# Design review: a minibinder against a Bacillales histidine phosphatase

The target was a Bacillales protein of the histidine phosphatase superfamily (Branch 1).

Target sequence: MNKTLLNALRNGGFIFYARHGEATVGSDLANLNFQNCLTQRNLSETGRRQAIYYGEILRYLRIPFEIPVSSSPYCRTIETAQLAFGSGNVQINPFWVEINRLSENLPSNDRQIILSNLQSILEYIPDKGNNKMIVDHIFPAKVGLGPIPYMGTVIIKPKGRGNGYDIVGQLSLEDWSTLDS

Starting binder sequence: MSESEEQHRRLEAILRAIARNGGSFGVDVRLFEDPEAGTFTLEFRRRGSSEVERLLFPNPRAMSPEDFDQFLRNARQYLRARGLTELAAFYDQ

Co-folded model of the target and the binder:
Amino acid sequence: MNKTLLNALRNGGFIFYARHGEATVGSDLANLNFQNCLTQRNLSETGRRQAIYYGEILRYLRIPFEIPVSSSPYCRTIETAQLAFGSGNVQINPFWVEINRLSENLPSNDRQIILSNLQSILEYIPDKGNNKMIVDHIFPAKVGLGPIPYMGTVIIKPKGRGNGYDIVGQLSLEDWSTLDS
Amino acid sequence: MSESEEQHRRLEAILRAIARNGGSFGVDVRLFEDPEAGTFTLEFRRRGSSEVERLLFPNPRAMSPEDFDQFLRNARQYLRARGLTELAAFYDQ
Repeated sequence: MNKTLLNALRNGGFIFYARHGEATVGSDLANLNFQNCLTQRNLSETGRRQAIYYGEILRYLRIPFEIPVSSSPYCRTIETAQLAFGSGNVQINPFWVEINRLSENLPSNDRQIILSNLQSILEYIPDKGNNKMIVDHIFPAKVGLGPIPYMGTVIIKPKGRGNGYDIVGQLSLEDWSTLDS
Repeated sequence: MSESEEQHRRLEAILRAIARNGGSFGVDVRLFEDPEAGTFTLEFRRRGSSEVERLLFPNPRAMSPEDFDQFLRNARQYLRARGLTELAAFYDQ
């Protein structure tokens, strides 16, 4: 089973939705500025080590990814992606800010628009032979992809535009090392 | 002294202490002030490294006291996450 999953991931065609590494306790400032990391929660020392290891273990396992990887504009997700995949290999997609809005008290119409756009992204099959990496945020329980631990990954198999997707599984950071056994 | 002036004075004192003392901890630190904008920039380089990191400190006079306290915590933790614990300690007083 672990070898079968690893072989599939090496062949590509999956989306990896990863939550950023551990961030410090606290909150973003009221006047959050995406260009200033001091206005935001940032990765802890542990979170930085988690991101470095995440990139190392994925390279060790020889799992291929489209470059650049996708990140939300928050410093904690950008740094996670940079530490894991290299600073020149990260592209910011502003849509991922909308995922944080799912934790707010949104009108149901706004929530449905966000989830519909998410579904469209998760239905899109990556370039042949590669996986797509998205470094982003946690979902509320029973919304979207649900709760994800720090540096956890939801593995998604897109079926093509308009055809949905399958959730293959969820791997904690610790789970990756067991795939090669 | 107003709350906003005290915030500026406190941040300035912390940053100047970091700049004066960085060398003792193996870090070259330069402090730049923009008095018109009321902002500060710290540049850090660990000795032996070619990489320079910059932190822009927005104008503390423009922050609520609650946001200023959180901002100082963010700045402290940012340094700690990079192994600059001795410099981060200047935010404790």

All structures and changes in binding described here were predicted by a computational model, and none was measured at the bench.

## Helix 2 and strand 3 against the target's loops

Round 1 combined Leu56→Val, Phe71→Tyr and Ala81→Glu in the binder, and the model found the variant less likely to bind than the starting design, which remained the reference. Originally, Leu56 on strand 3 made a backbone hydrogen bond to target Asn36. On helix 2, Phe71 lay against target Leu29 and Leu38, and Ala81 against target Ser44. The variant could not be placed reliably on the target, and this round alone could not separate the mutations' effects.

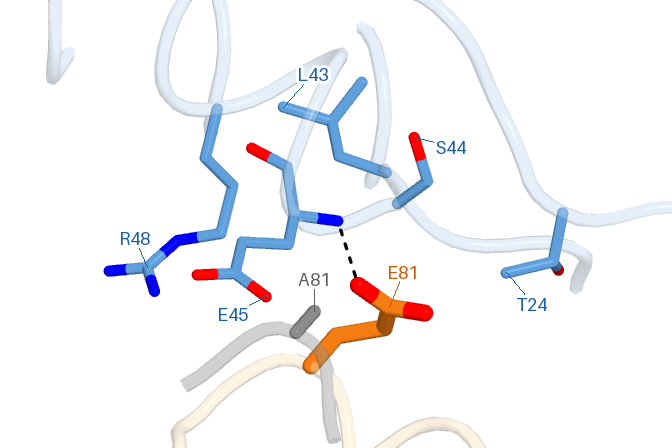
Ala81→Glu near target Ser44, Glu45 and Arg48, with the old side chain gray, the new one orange and target residues blue. Dashes in these pictures mark polar contacts in a single prediction; the text follows the consensus of the predictions, so the two can differ.

Round 2 tried Gln70→Phe, Phe71→Val and Tyr78→Arg, which left the predicted likelihood of binding about the same. Phe70 kept glutamine's contact with target Leu29 and also reached Thr39 and Gln40, while the shorter Val71 held target Leu38 but lost Leu29. Arg78 gave up target Leu38 and added a hydrogen bond to Asn42. These gains and losses, with shifts elsewhere, may have cancelled out.

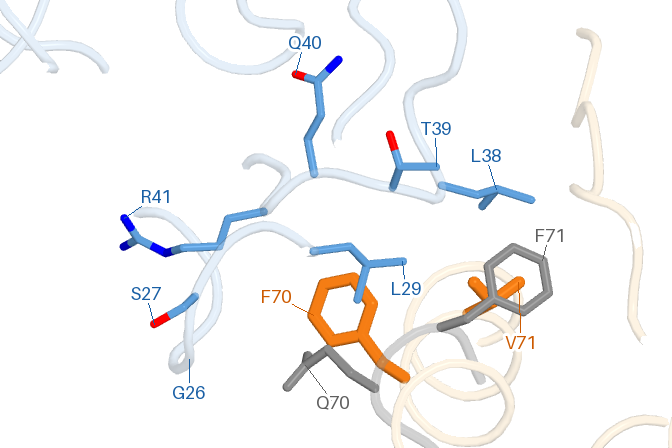
Gln70→Phe and Phe71→Val beside target Leu29, Leu38, Thr39 and Gln40.

Round 3 tested Ala81→Glu alone, and by the model the design was less likely to bind. Where alanine had rested on target Ser44, glutamate again left no dependable bound structure, so this mutation could account for round 1. Its negative charge may be unwelcome near target Glu45 and Glu79, despite the neighbouring Arg48.

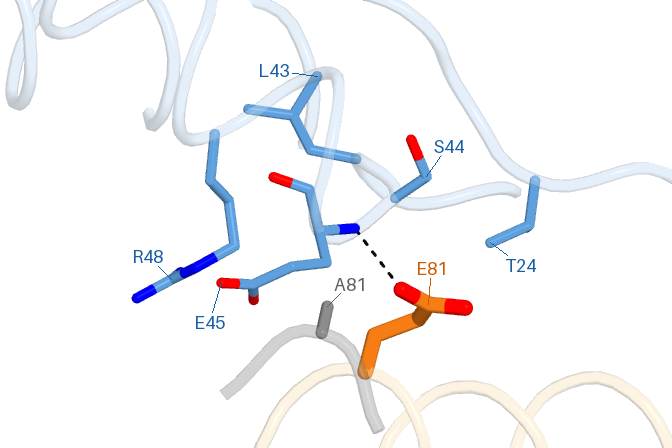
Ala81→Glu with target Thr24, Leu43, Ser44, Glu45 and Arg48.

In round 4, Phe71→Leu made the design far more likely to bind, by the model, and this variant became the reference. Leucine touched target Leu29 and Leu38 just as phenylalanine had, so the contacts alone did not explain the gain. A branched aliphatic side chain may fit those leucines better than a rigid ring, while reaching further than valine.

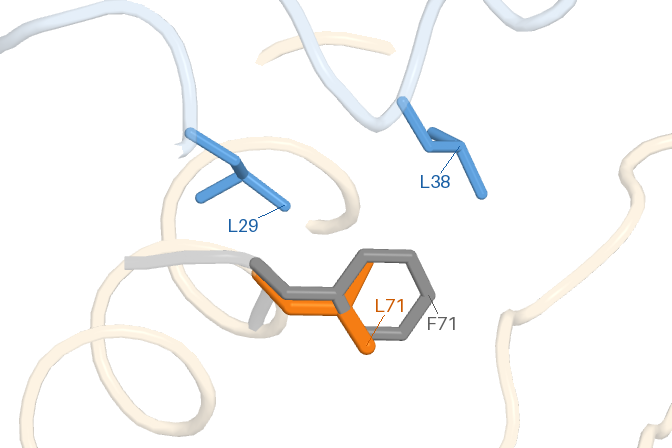
Phe71→Leu next to target Leu29 and Leu38.

## The binder's periphery and the edge by target Ala30

Round 5 introduced Glu3→Phe on helix 1, with no real change in the modelled chance of binding. Neither side chain made lasting contact with the target. Binder Tyr78 lost its contact with target Leu38 at no evident cost, and the mutation was not kept.

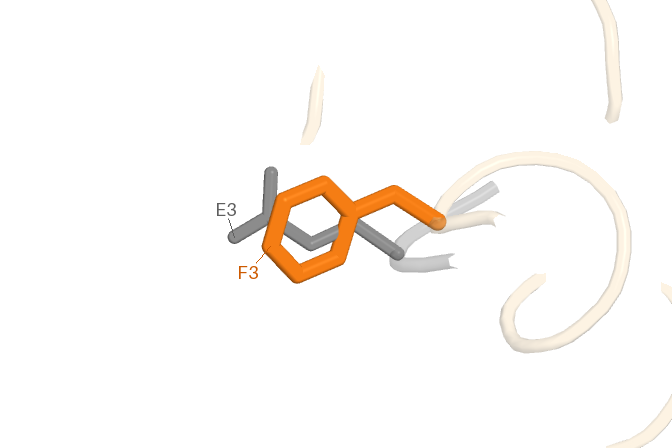
Glu3→Phe, with no target residue close enough to draw.

With Asp67→Trp in round 6, predicted binding became far less likely. Asp67, on helix 2, had only grazed target Leu29 and Ala30, whereas tryptophan settled against Ala30. The loss suggests that this edge suits a small, charged side chain better than a bulky aromatic one.

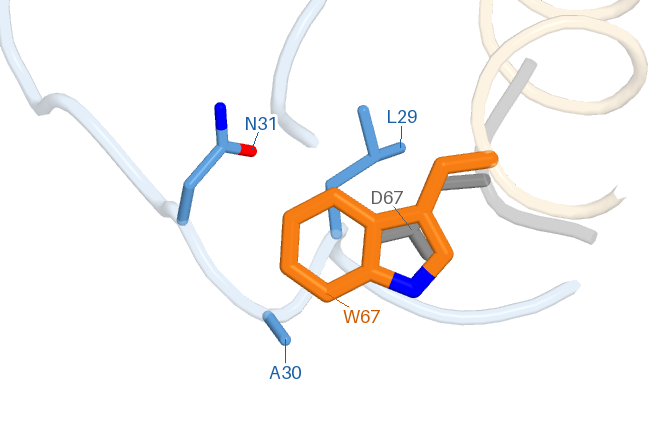
Asp67→Trp beside target Leu29, Ala30 and Asn31.

Round 7 made Pro35→Arg in a binder loop, and the model rated it about as likely to bind as the reference. Neither residue engaged the target steadily, which probably explains why the added charge mattered little. Proline stayed.

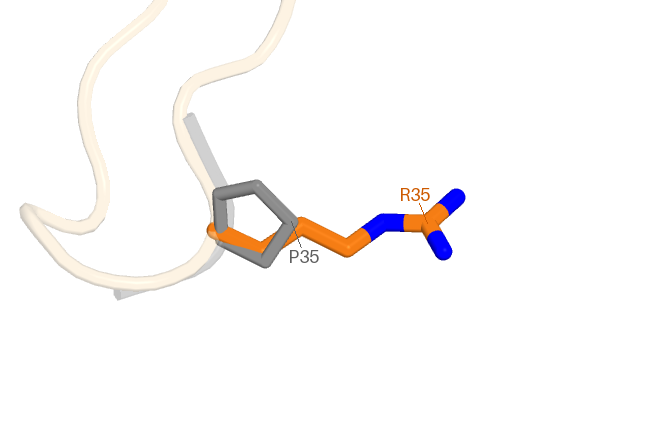
Pro35→Arg, with no target residue within drawing range.

## Helix 2, from target Arg48 to Leu29

Round 8 tested Ala81→Arg, which the model judged neither more nor less likely to bind. In the reference, Ala81 touched target Ser44 and made a backbone hydrogen bond to Arg48. Arginine instead formed a salt bridge with target Glu79 and a hydrogen bond to the backbone of Leu43, but it also pressed against the positively charged target Arg48. Repulsion may have offset the new bonds, and alanine was retained.

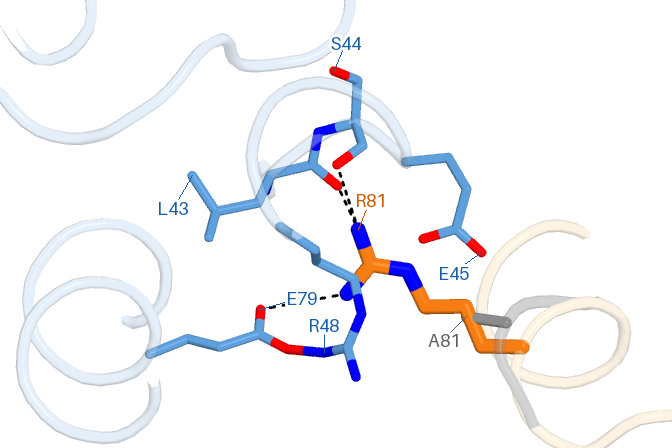
Ala81→Arg among target Leu43, Arg48 and Glu79, with the old binder laid onto the new pose.

Round 9 brought together Ala75→Ile, Ala81→Met and Arg82→Glu, and the result was far less likely to bind, by the model. Binder Ala75 had lightly brushed target Leu38, Ala81 had met Ser44 and Arg48, and Arg82 had lain against target Arg48 while forming a salt bridge with Glu79. No trustworthy complex emerged for the variant. Reversing the charge opposite Glu79 is a plausible cause, though crowding at binder positions 75 or 81 could also have contributed.

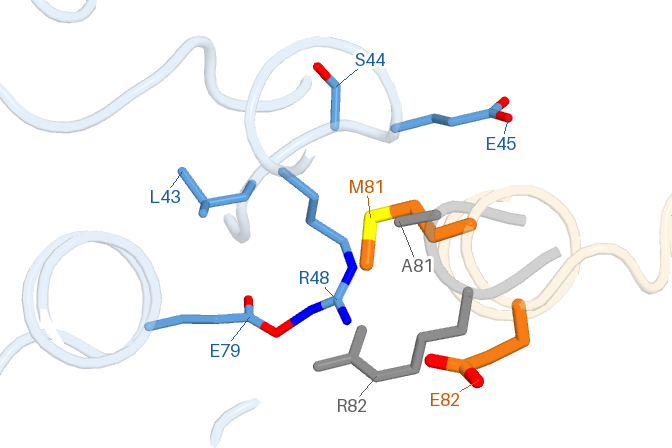
Ala81→Met and Arg82→Glu near target Ser44, Arg48 and Glu79, with the variant laid onto the earlier design's pose.

Asp67→Val, in round 10, lowered the predicted likelihood of binding. Valine made fuller contact with target Leu29 than aspartate had, but no longer reached Ala30. Since both a small and a large hydrophobic replacement did worse, bulk was probably not the only problem, and the carboxylate itself may be useful.

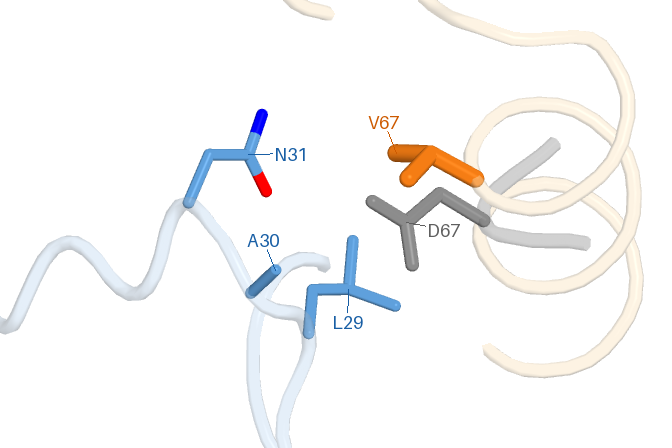
Asp67→Val alongside target Leu29, Ala30 and Asn31.

Round 11 tried Ala81→Tyr, and the model found binding less likely. Tyrosine leaned on target Arg48 without alanine's backbone hydrogen bond or its contact with Ser44. Binder Arg82 also lost its salt bridge to target Glu79, and binder Tyr78 came away from Leu38. The ring may have disturbed this end of the helix without offering the compensating polar bonds that arginine had made.

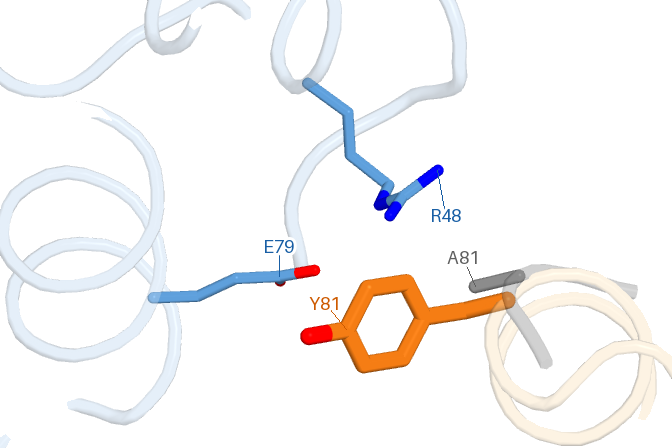
Ala81→Tyr by target Arg48 and Glu79, with the old binder laid onto the new pose.

Round 12 made Gln77→Asp, giving a design more likely to bind, by the model, which was carried forward as the reference. Glutamine had both touched and hydrogen-bonded to target Thr24. Aspartate kept the touch without the bond, and binder Tyr78 lost contact with target Leu38, so the contacts did not explain the improvement. The shorter side chain or its negative charge may suit this spot.

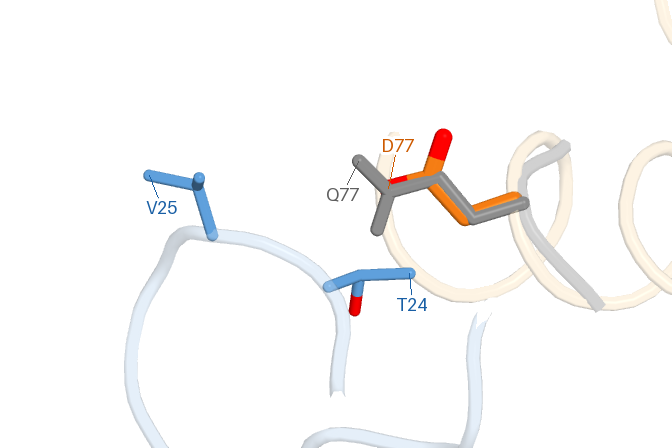
Gln77→Asp next to target Thr24 and Val25.

## Positions on and around the binding face

After Ser4→Ala in round 13, the computed chance of binding was essentially unchanged. This helix 1 position had no persistent target contact with or without its hydroxyl group, and serine was kept.

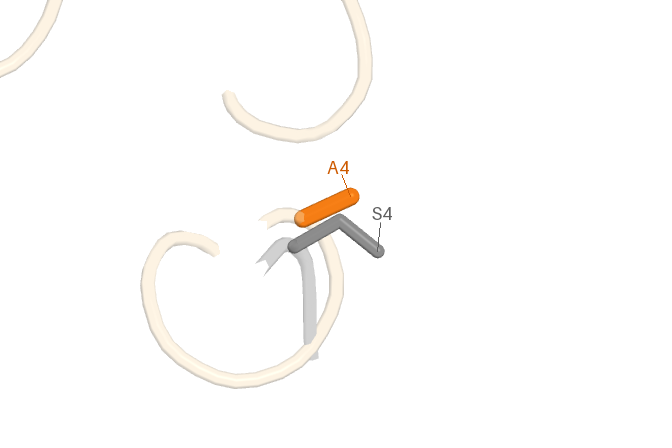
Ser4→Ala, with no target residue near enough to show.

Round 14 reversed a charge with Asp69→Arg, and the model considered binding about equally likely. Although on helix 2, neither residue held a contact with the target, which may explain the tolerance. The reference stood.

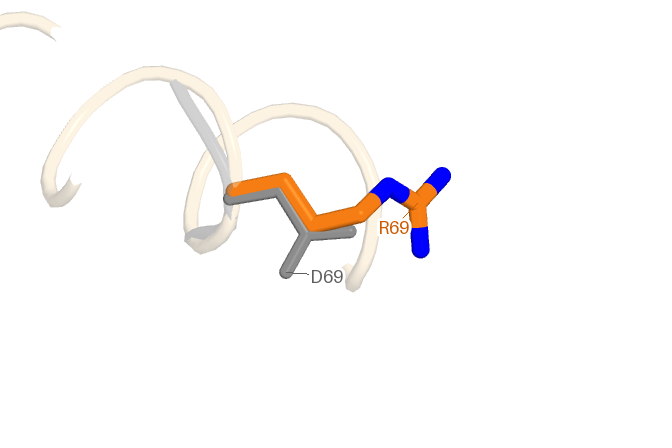
Asp69→Arg, with no target residue close enough to appear.

Round 15 combined Leu56→Gln, Gln70→Arg and Arg82→Gln, leaving the design far less likely to bind in the prediction. The original residues had supplied, respectively, the backbone hydrogen bond to target Asn36, contact with Leu29 and the salt bridge to Glu79. The variant's position on the target was too uncertain to interpret. As in round 9, a large drop accompanied the removal of binder Arg82, but neither round isolated it.

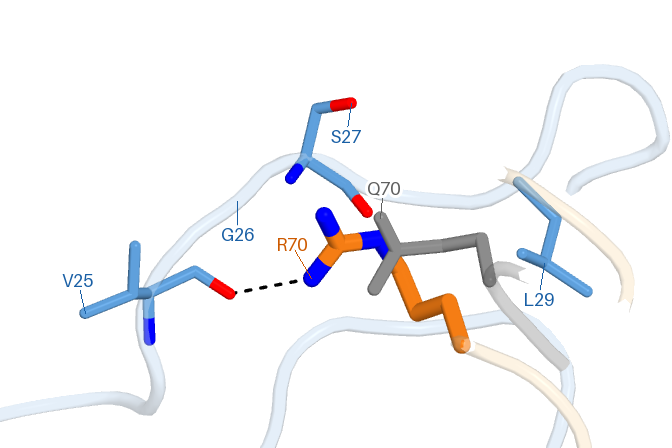
Gln70→Arg near target Val25, Gly26, Ser27 and Leu29.

In round 16, Arg30→Glu, Leu31→Val and Pro35→Arg made no appreciable difference to the modelled likelihood of binding. These binder positions, on strand 1 and in a loop, had no stable target contacts before or after, and none of the mutations was adopted.

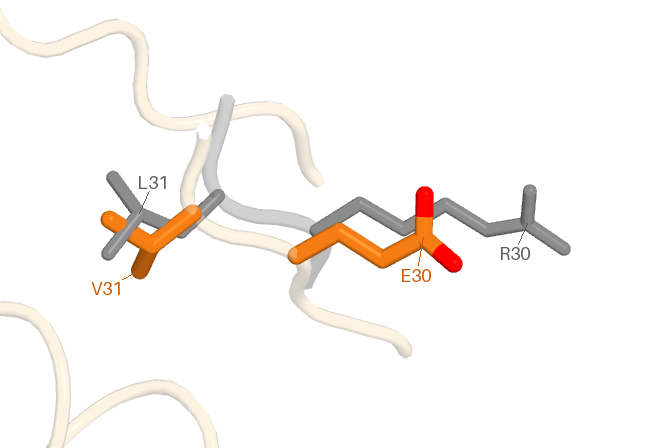
Arg30→Glu and Leu31→Val, with no target residue in drawing range.

Round 17 joined Phe44→Tyr on strand 2 with Asp69→Arg and Arg73→Leu on helix 2. By the model, this design was more likely to bind, and it became the reference. None of these positions contacted the target steadily in either design. Elsewhere, binder Asp67 gained contact with target Ala30, Gln70 with target Ser27 and Tyr78 with target Leu38, while Leu71 lost target Leu29. The effect was probably indirect, perhaps a small change in how helix 2 sat. Asp69→Arg had been neutral alone, but the gain could not be assigned to any single mutation.

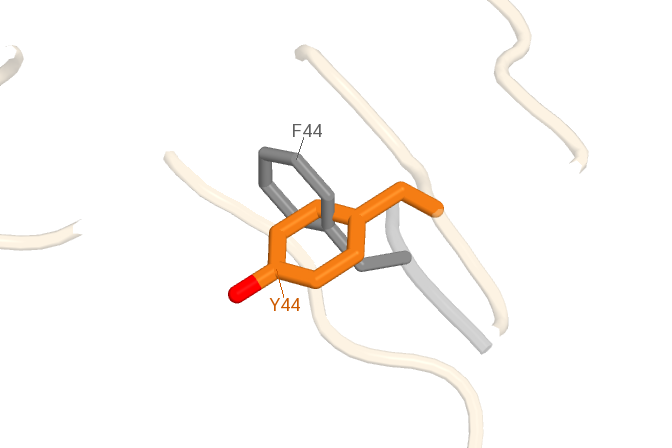
Phe44→Tyr, with no target residue near enough to draw.

## The interface as a whole

The round 17 design was the best overall, carrying Phe44→Tyr, Asp69→Arg, Phe71→Leu, Arg73→Leu and Gln77→Asp. The model placed it confidently on the target and found it far more likely to bind than the start.

Final binder sequence: MSESEEQHRRLEAILRAIARNGGSFGVDVRLFEDPEAGTFTLEYRRRGSSEVERLLFPNPRAMSPEDFRQLLLNARDYLRARGLTELAAFYDQ

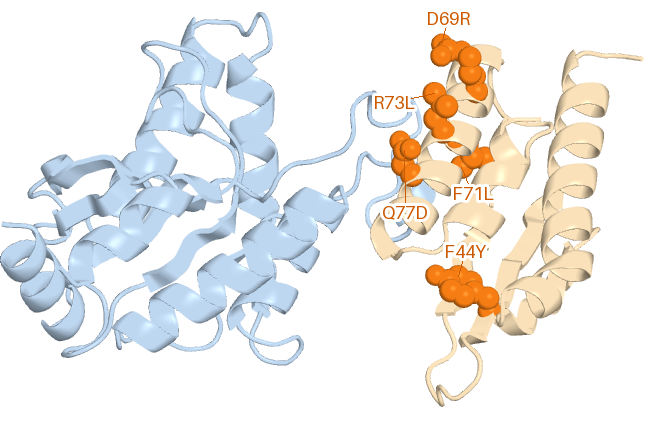
The whole final complex, with the target pale blue, the binder pale orange and side chains that differ from the start as orange spheres.

The predictions favored a hydrophobic cluster around target Leu38, formed by binder Leu55, Phe57, Leu71 and Tyr78, with leucine much preferred to phenylalanine at 71. Hydrogen bonds flanked it, including the backbone bond from binder Leu56 to target Asn36 and those from binder Asn74 to the target backbone at Leu38 and Gln40. Binder positions 55, 57 and 74 were never varied, so their roles rest on modelled contacts alone.

Along helix 2, the predictions favored aspartate at 67, which in the final design hydrogen-bonded to the backbone of target Ala30, and aspartate over glutamine at 77, beside target Thr24. Binder Gln70 remained against target Ser27 and Leu29. Alanine sufficed at 81, where arginine was also tolerated, and Arg82 appeared worth keeping opposite target Glu79, though that evidence came from combined mutations. The predictions argued against hydrophobic replacements at 67, glutamate or tyrosine at 81 and, less certainly, giving up the positive charge at 82.